A protein surface that mixes exposed hydrophobic side chains with many charged ones poses a double problem: a binder has to cover the nonpolar groups without stripping water from charges that it cannot compensate. The site considered here, on a bacterial thioredoxin-dependent peroxiredoxin, was a surface of this kind.

The target had the sequence: MASSKLLEVGTRAPAFGLKDQDGTLRRLSHFKGRPVVLYFYPRDMTSGCTAQACEFRDQFPDFAALEVPVLGISPDAVDSHRKFADKHDLPFTLLADPKDDSGTPAVCEKYGVWQEKSMYGRRYKGVVRTTYLISPTGRITHRFDKVKPKEHAALVLQKLHEIA

The starting design, a helical minibinder of 87 residues, had the sequence: SKKSRAERRRELSKKFHALYRKFRKEVRKLKKLKKFSKRRYRRYRKILRILKRTIKRAPASGLEIMYDAFRRFYNRLKKYVRRKLRQ

Here is the predicted structure of the unmutated complex.
């Protein structure tokens, strides 16, 4: 069942300050005045997460032409993001949201994407693959639930053109 | 004093053009490597075309994050080429 924890369209996107793959601090407020693509994925280097990232890479010039940053967030560390980006030539920003002392990635939690999952009868918490479009004023304008990695970047780009 | 929006846009445009010129040179070097990688060359050629298109669309102010993205492509390529030329 789609979680009621996911943020609804129209709500203010929670603030954050996270390091990118180069160790540079990026804050959501740094992007005010332009739409933002903010996507959450479970883990670097898995086949689904790699396919999704490569699709955003391949569509990068169209996002750049619209002046729309693409930010990916996962609980992986800065060094993991650097390796992931290096291996697959990812140009856009990957933000590290490492688990805190309680085992919770704080920004993933604030965006409602840190949820209980079940695999092989075991229950555990993880990131559900979600993409938010954030307006130039910091409000969520669209949400992609149950994201399928292939062709996702094209669907995001199509939506950006529709709400422009 | 703070720079105007127009000044920042001009500075960013200069950075993009300078980066494009350097990046193009490094991509050309890939064809001269002892162990030429057709797949790697195709990948960086695509990235270079994307950068050229970005310049043509006159990226506006506030695109420093996009410059950072292309700089990451360039720096990785430069390190690879330098390493392979030493072999």
């Amino acid at each position: 069942m789609a979680s009621s924890k996911l943020l609804e369209v129209g709500t203010r996107a929670p603030a954050f300050g996270l390091k990118d793959q180069d160790g540079t601090l990026r804050r959501l407020s740094h992007f005010k005045g332009r739409p933002v693509v903010l996507y959450f994925y479970p883990r670097d280097m898995t086949s689904g997460c790699t396919a999704q990232a490569c699709e955003f890479r391949d569509q990068f010039p169209d996002f750049a032409a619209l002046e729309v940053p693409v930010l990916g967030i996962s609980p992986d560390a800065v060094d993991s993001h650097r390796k992931f980006a290096d291996k697959h030539d990812l140009p856009f920003t990957l933000l590290a949201d490492p688990k805190d002392d309680s085992g919770t990635p704080a920004v993933c939690e604030k965006y409602g994407v840190w949820q209980e999952k079940s695999m092989y009868g075991r229950r555990y918490k993880g990131v559900v693959r979600t993409t938010y479009l954030i307006s130039p004023t910091g409000r969520i304008t669209h949400r992609f639930d149950k994201v399928k990695p292939k062709e996702h970047a094209a669907l995001v780009l199509q939506k950006l053109h529709e709400i422009a | 004093s703070k720079k105007s929006r127009a000044e920042r846009r001009r500075e960013l445009s200069k950075k993009f053009h300078a980066l494009y010129r350097k990046f193009r040179k490094e991509v050309r070097k890939l064809k001269k490597l002892k162990k030429f990688s057709k797949r790697r060359y195709r990948r960086y050629r695509k990235i270079l075309r994307i950068l050229k298109r970005t310049i043509k669309r006159a990226p506006a102010s506030g695109l420093e994050i996009m410059y950072d993205a292309f700089r990451r492509f360039y720096n990785r390529l430069k390190k690879y080429v330098r390493r392979k030329l030493r072999q």

Each mutant was made from the best design so far, the incumbent, and compared with it. All structures and binding outcomes described here were predicted by computation, and none was measured.

Phe16→Met, in the binder's first helix, gave a comparable predicted binder. Neither side chain kept up a contact with the target, which probably explains the indifference, and the starting design remained the incumbent.

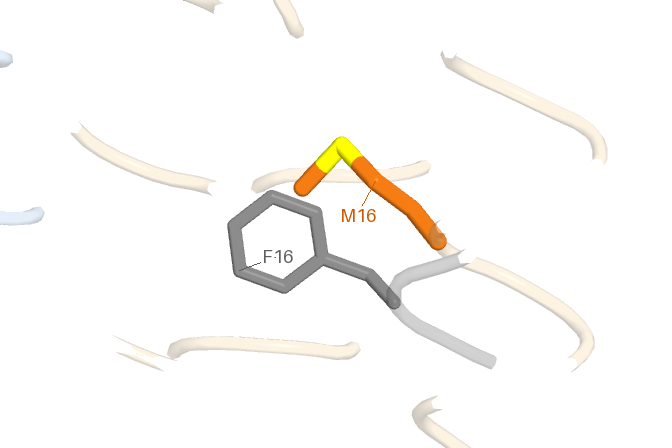
The binder substitution Phe16→Met, with the old side chain in gray and the new one in orange; target residues, blue in close-ups, are too distant to appear here. Each close-up shows one of several predicted models, with close polar atoms joined by dashes; the text goes by what most predictions agree on, which may be fewer bonds.

Arg53→Gln, in the second helix, produced a far better predicted binder. The arginine had lacked a stable partner, whereas the glutamine rested against target Pro61, and the binder shifted. Binder Arg43 gained hydrogen bonds to the backbone of target Asp86 and Lys87, while binder Lys46 approached the like charge of target Arg57. Binder Ile65 left target Phe31 and Pro69, and binder Asp68 lost its salt bridge to target Arg26. The benefit may have owed as much to this repositioning as to the glutamine's own contact. The mutant became the incumbent.

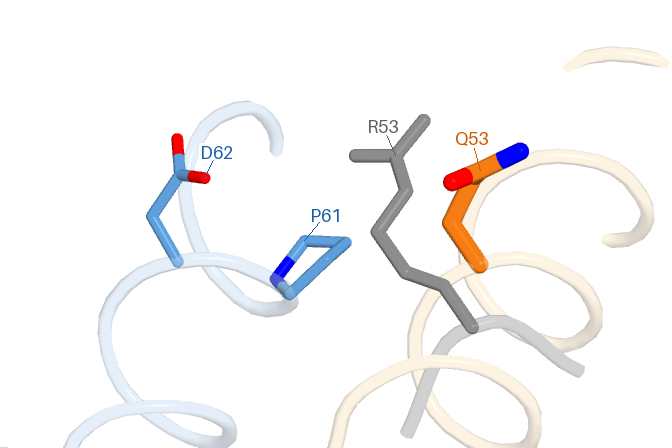
The binder substitution Arg53→Gln beside target Pro61 and Asp62.

With Ala69→Met, in the third helix, the design was a far poorer predicted binder. The alanine had sat against target Pro91, and the mutant could not be placed on the target with confidence. A space suited to a methyl group probably could not accept methionine.

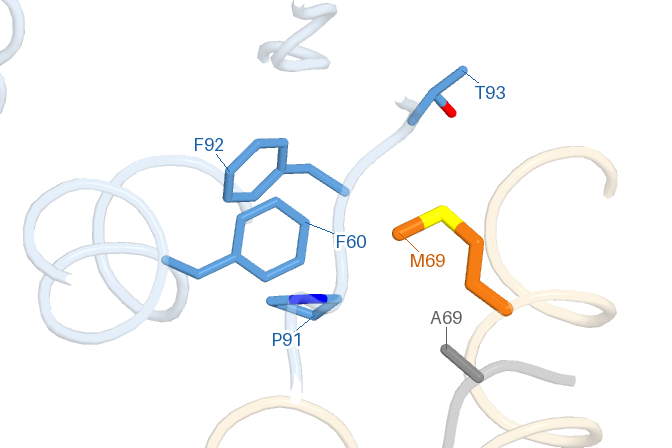
Ala69→Met on the binder, with target Phe60, Pro91, Phe92 and Thr93.

Arg76→Lys, further along that helix, made a poorer predicted binder. Lysine preserved the hydrogen bond to the backbone of target Asp86 but not the salt bridge to target Asp89, and binder Arg72 parted from target Arg82. The broad guanidinium group could apparently serve both partners where an ammonium group could not.

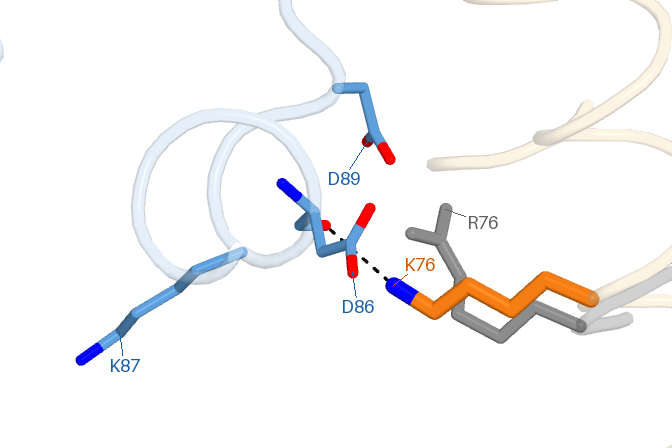
Arg76→Lys on the binder, with target Asp86, Lys87 and Asp89.

The second-helix mutant Arg57→Asn was a far poorer predicted binder. Binder Arg57 had lain against target Asp62 and formed a salt bridge with it, but the short, neutral asparagine only grazed target Glu67. The binder shifted, recovering its earlier contacts with target Phe31 and Arg26 while its Arg43 lost the hydrogen bonds to the target backbone. The ion pair with Asp62 thus seemed to help hold the incumbent's position.

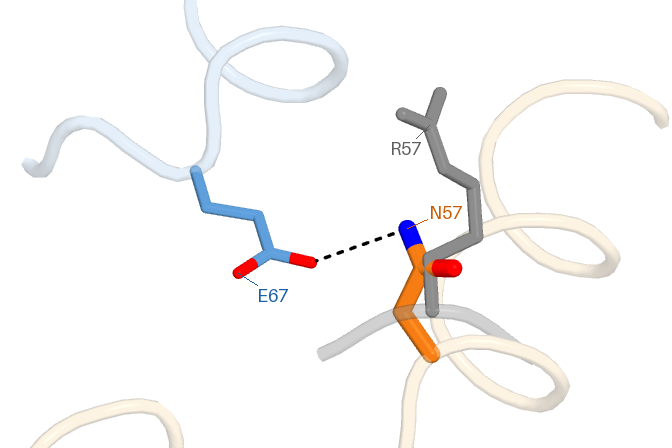
The binder substitution Arg57→Asn near target Glu67, with the earlier binder superimposed on the mutant's pose.

Arg57→Tyr, at the same binder position, also yielded a much poorer predicted binder. Tyrosine made no lasting contact and the binder sat differently, suggesting that bulk could not replace the positive charge facing target Asp62.

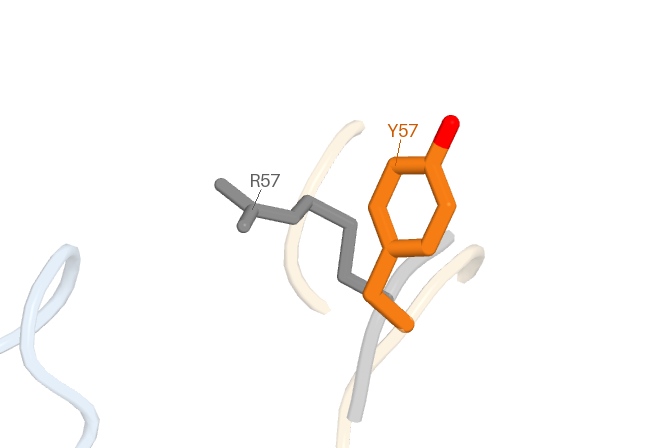
The binder substitution Arg57→Tyr, with the earlier binder overlaid on the new pose and no target residue in range.

Ser61→Ala, in the third helix, left the design a far poorer predicted binder. In the incumbent, the serine had been hydrogen-bonded to target Glu67, whereas alanine merely brushed target Arg34 and Glu67. As the binder shifted, its Arg76 gained a salt bridge to target Asp86, but its Ile50, Arg57 and Phe70 lost their packing against target Arg57, Asp62 and Pro91, respectively. The hydroxyl may have secured one edge of the interface.

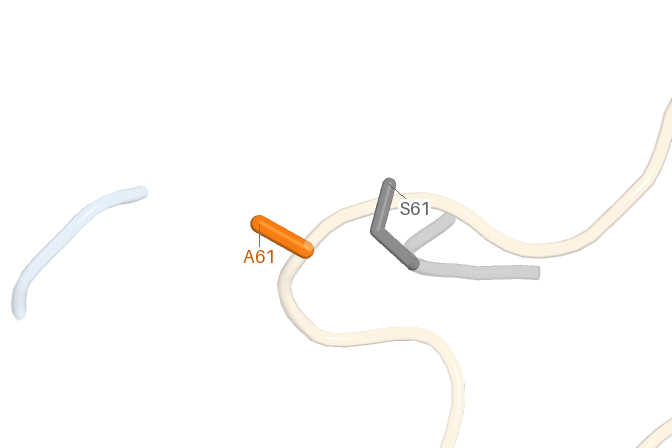
Ser61→Ala, with the earlier binder overlaid on the new pose and no target residue near enough to draw.

Thr54→Ala, in the second helix, resulted in a poorer predicted binder. Threonine had touched target Phe60, while alanine found no steady partner and the binder adopted another pose. The branched side chain presumably supplied the reach needed to meet the phenylalanine.

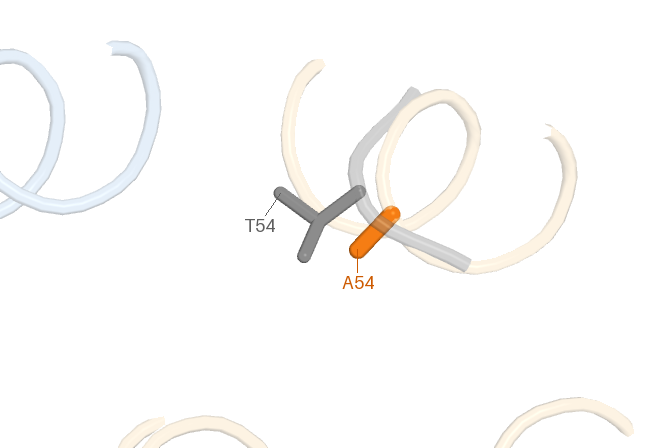
Thr54→Ala, with the earlier binder superimposed on the new pose and no target residue in range.

Arg43→Lys, in the same helix, gave a far poorer predicted binder despite conserving the charge. The arginine had combined hydrogen bonds to the backbone of target Asp86 and Lys87 with a salt bridge to target Asp89. No reliable pose emerged for the mutant, which suggested that this network depended on the arrangement of donors in the guanidinium group.

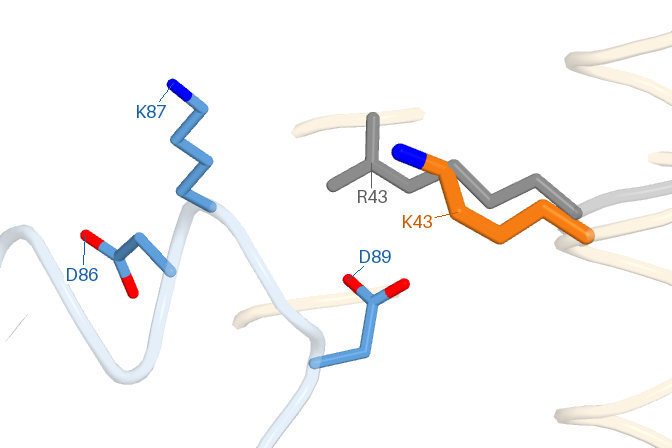
The binder substitution Arg43→Lys with target Asp86, Lys87 and Asp89, the mutant being laid onto the earlier design's pose.

The mutant Ile47→Arg, one helical turn away, was likewise a much poorer predicted binder. Isoleucine had leaned on target Asp89, and although arginine might have paired with that acid, the mutant's placement was uncertain. Binder Arg43 and Arg76 already engaged Asp89, so another long cation may have brought crowding and repulsion.

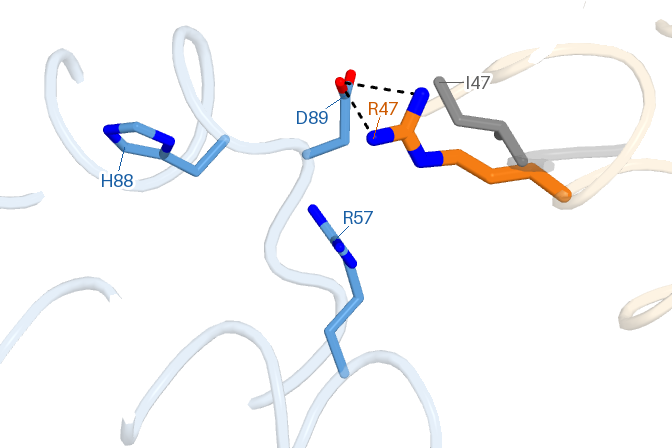
Ile47→Arg on the binder, with target Arg57, His88 and Asp89.

Ala58→Glu, in the loop between the second and third helices, made a poorer predicted binder. The alanine's contact with target Ala64 disappeared, the glutamate formed no stable replacement, and the pose changed. Either its size or its charge, near acidic target residues, could have been responsible.

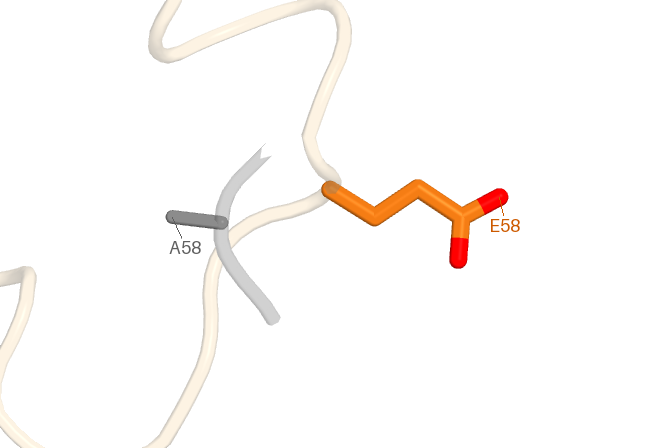
Ala58→Glu, with the earlier binder overlaid on the new pose and no target residue close enough to show.

Phe73→Ile, in the third helix, was neither a better nor a poorer predicted binder to any clear degree. Phenylalanine had covered target Asp89, Leu90 and Pro91, whereas isoleucine, in a different pose, met target Phe60 and Pro91. One hydrophobic arrangement appeared to compensate for the other, and the incumbent kept Phe73.

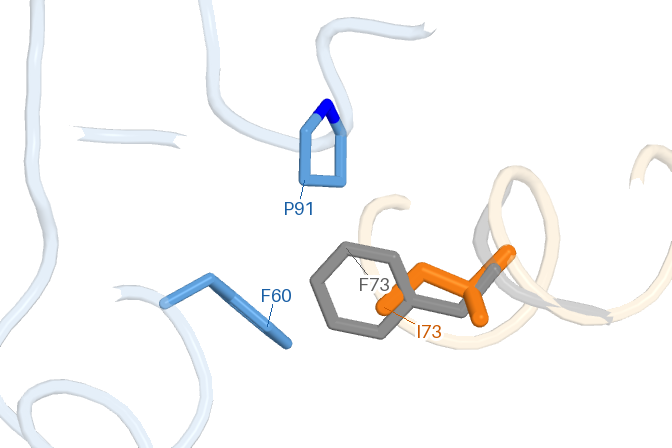
Phe73→Ile beside target Phe60 and Pro91, with the earlier binder superimposed on the new pose.

Lys46→Ile, in the second helix, led to a far poorer predicted binder. Lysine had formed a salt bridge with target Asp58 while lying near target Arg57, and isoleucine scarcely reached Asp58. Binder Arg76 gained packing against target Asp86, but binder Arg57 and Phe70 lost theirs against target Asp62 and Pro91. The salt bridge was apparently worth more than relief from the neighbouring positive charge.

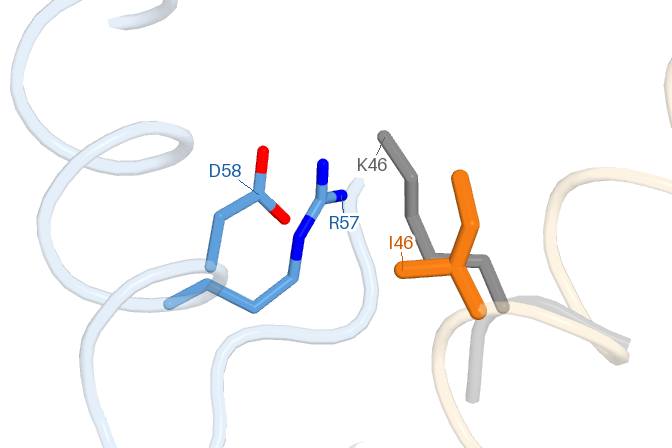
Lys46→Ile on the binder, with target Arg57 and Asp58.

Met66→Phe, in the third helix, gave a better predicted binder. Methionine had contacted target Phe60, and phenylalanine extended this contact to target Phe92. Binder Phe70 now also met target Phe60, and binder Arg72 exchanged packing against target Arg82 for a salt bridge with target Asp86. A rigid ring plausibly fitted this aromatic patch more fully than the flexible thioether had. Phe66 was carried forward with Gln53 in the new incumbent.

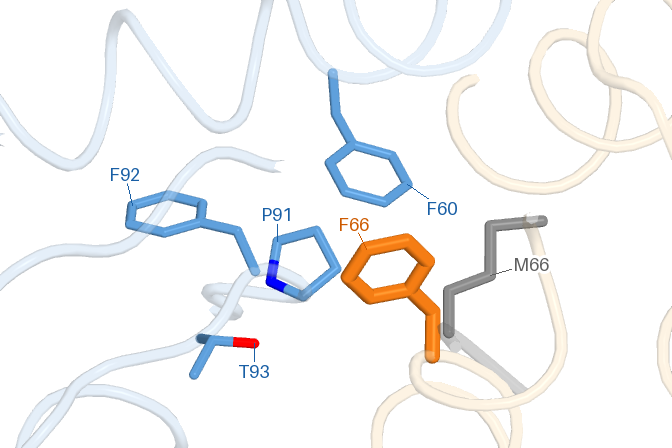
Met66→Phe on the binder, with target Phe60, Pro91, Phe92 and Thr93.

On this background, the loop substitution Ala58→Met produced a far poorer predicted binder. The contact with target Ala64 gave way to contacts with target Arg34 and Glu67 in a different pose. Since both neutral methionine and charged glutamate had fared poorly, size was the simplest shared explanation.

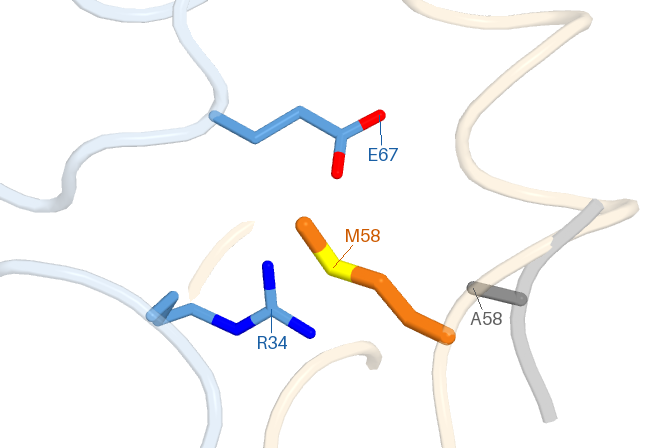
Ala58→Met beside target Arg34 and Glu67, with the earlier binder overlaid on the new pose.

Arg43→Lys, now in the presence of Phe66, again made a much poorer predicted binder. Lysine maintained none of the arginine's bonds to target Asp86, Lys87 and Asp89. The binder slid, bringing its Lys46, Leu63 and Ile65 against target Pro61, Arg34 and Phe31, respectively, while its Lys46 left target Asp58 and its Ile47 left target Asp89. The added aromatic packing seemingly could not make up for the arginine.

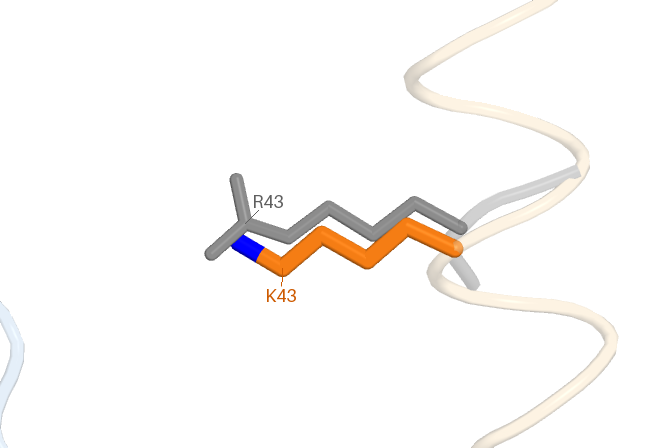
Arg43→Lys, with the earlier binder superimposed on the new pose and no target residue in range.

With Arg76→Tyr, in the third helix, the design was a far poorer predicted binder. The hydrogen bond to the backbone of target Asp86 and the salt bridge to target Asp89 were lost. In a different pose, tyrosine lay against target Arg57 and Asp89 and hydrogen-bonded to target Asp58. Together with the lysine mutant, this pointed to the ion pair with Asp89 as an important contribution of Arg76.

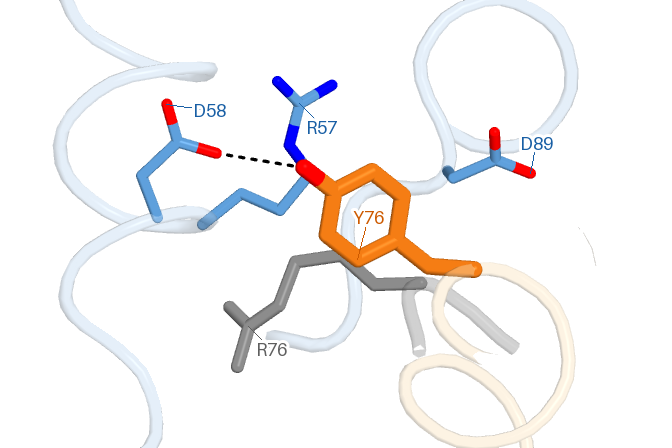
Arg76→Tyr beside target Arg57, Asp58 and Asp89, with the earlier binder overlaid on the new pose.

The best design overall carried Arg53→Gln and Met66→Phe. It was a far better predicted binder than the starting design, and its interface was modelled with confidence.

Its sequence was: SKKSRAERRRELSKKFHALYRKFRKEVRKLKKLKKFSKRRYRRYRKILRILKQTIKRAPASGLEIFYDAFRRFYNRLKKYVRRKLRQ

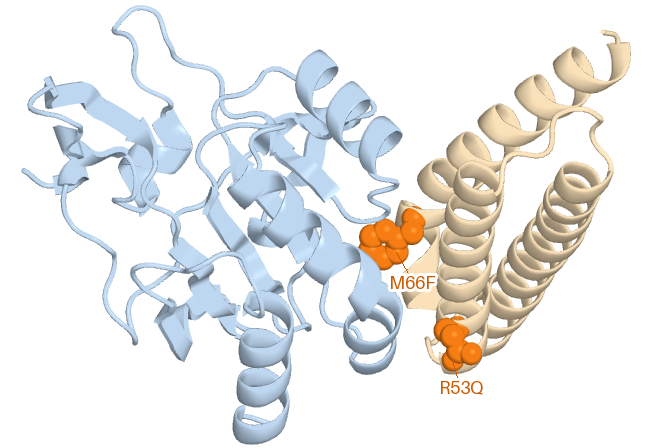
The whole final complex, with the target in pale blue, the binder in pale orange and the side chains that differ from the start as orange spheres.

For this target, the predictions favored a hydrophobic centre over target Phe60, Pro61, Pro91 and Phe92, supplied by binder Ile50, Thr54, Phe66, Ala69, Phe70 and Phe73. On the binder, phenylalanine was preferred to methionine at position 66 and glutamine to arginine at the adjoining position 53, while position 73 tolerated isoleucine. Around this centre, they favored cations matched to the target's acids: binder Arg43 and Arg76 at target Asp89 and the nearby backbone, binder Lys46 at target Asp58, binder Arg57 at target Asp62, and binder Arg72, which was never varied, at target Asp22 and Asp86. The binder changes that the predictions disfavored were replacing Arg43 or Arg76, even with lysine, removing the charge at 46 or 57, placing arginine at 47, enlarging Ala58 or Ala69, and trimming Thr54 or Ser61 to alanine, although Ser61 was no longer among the contacts of the final design.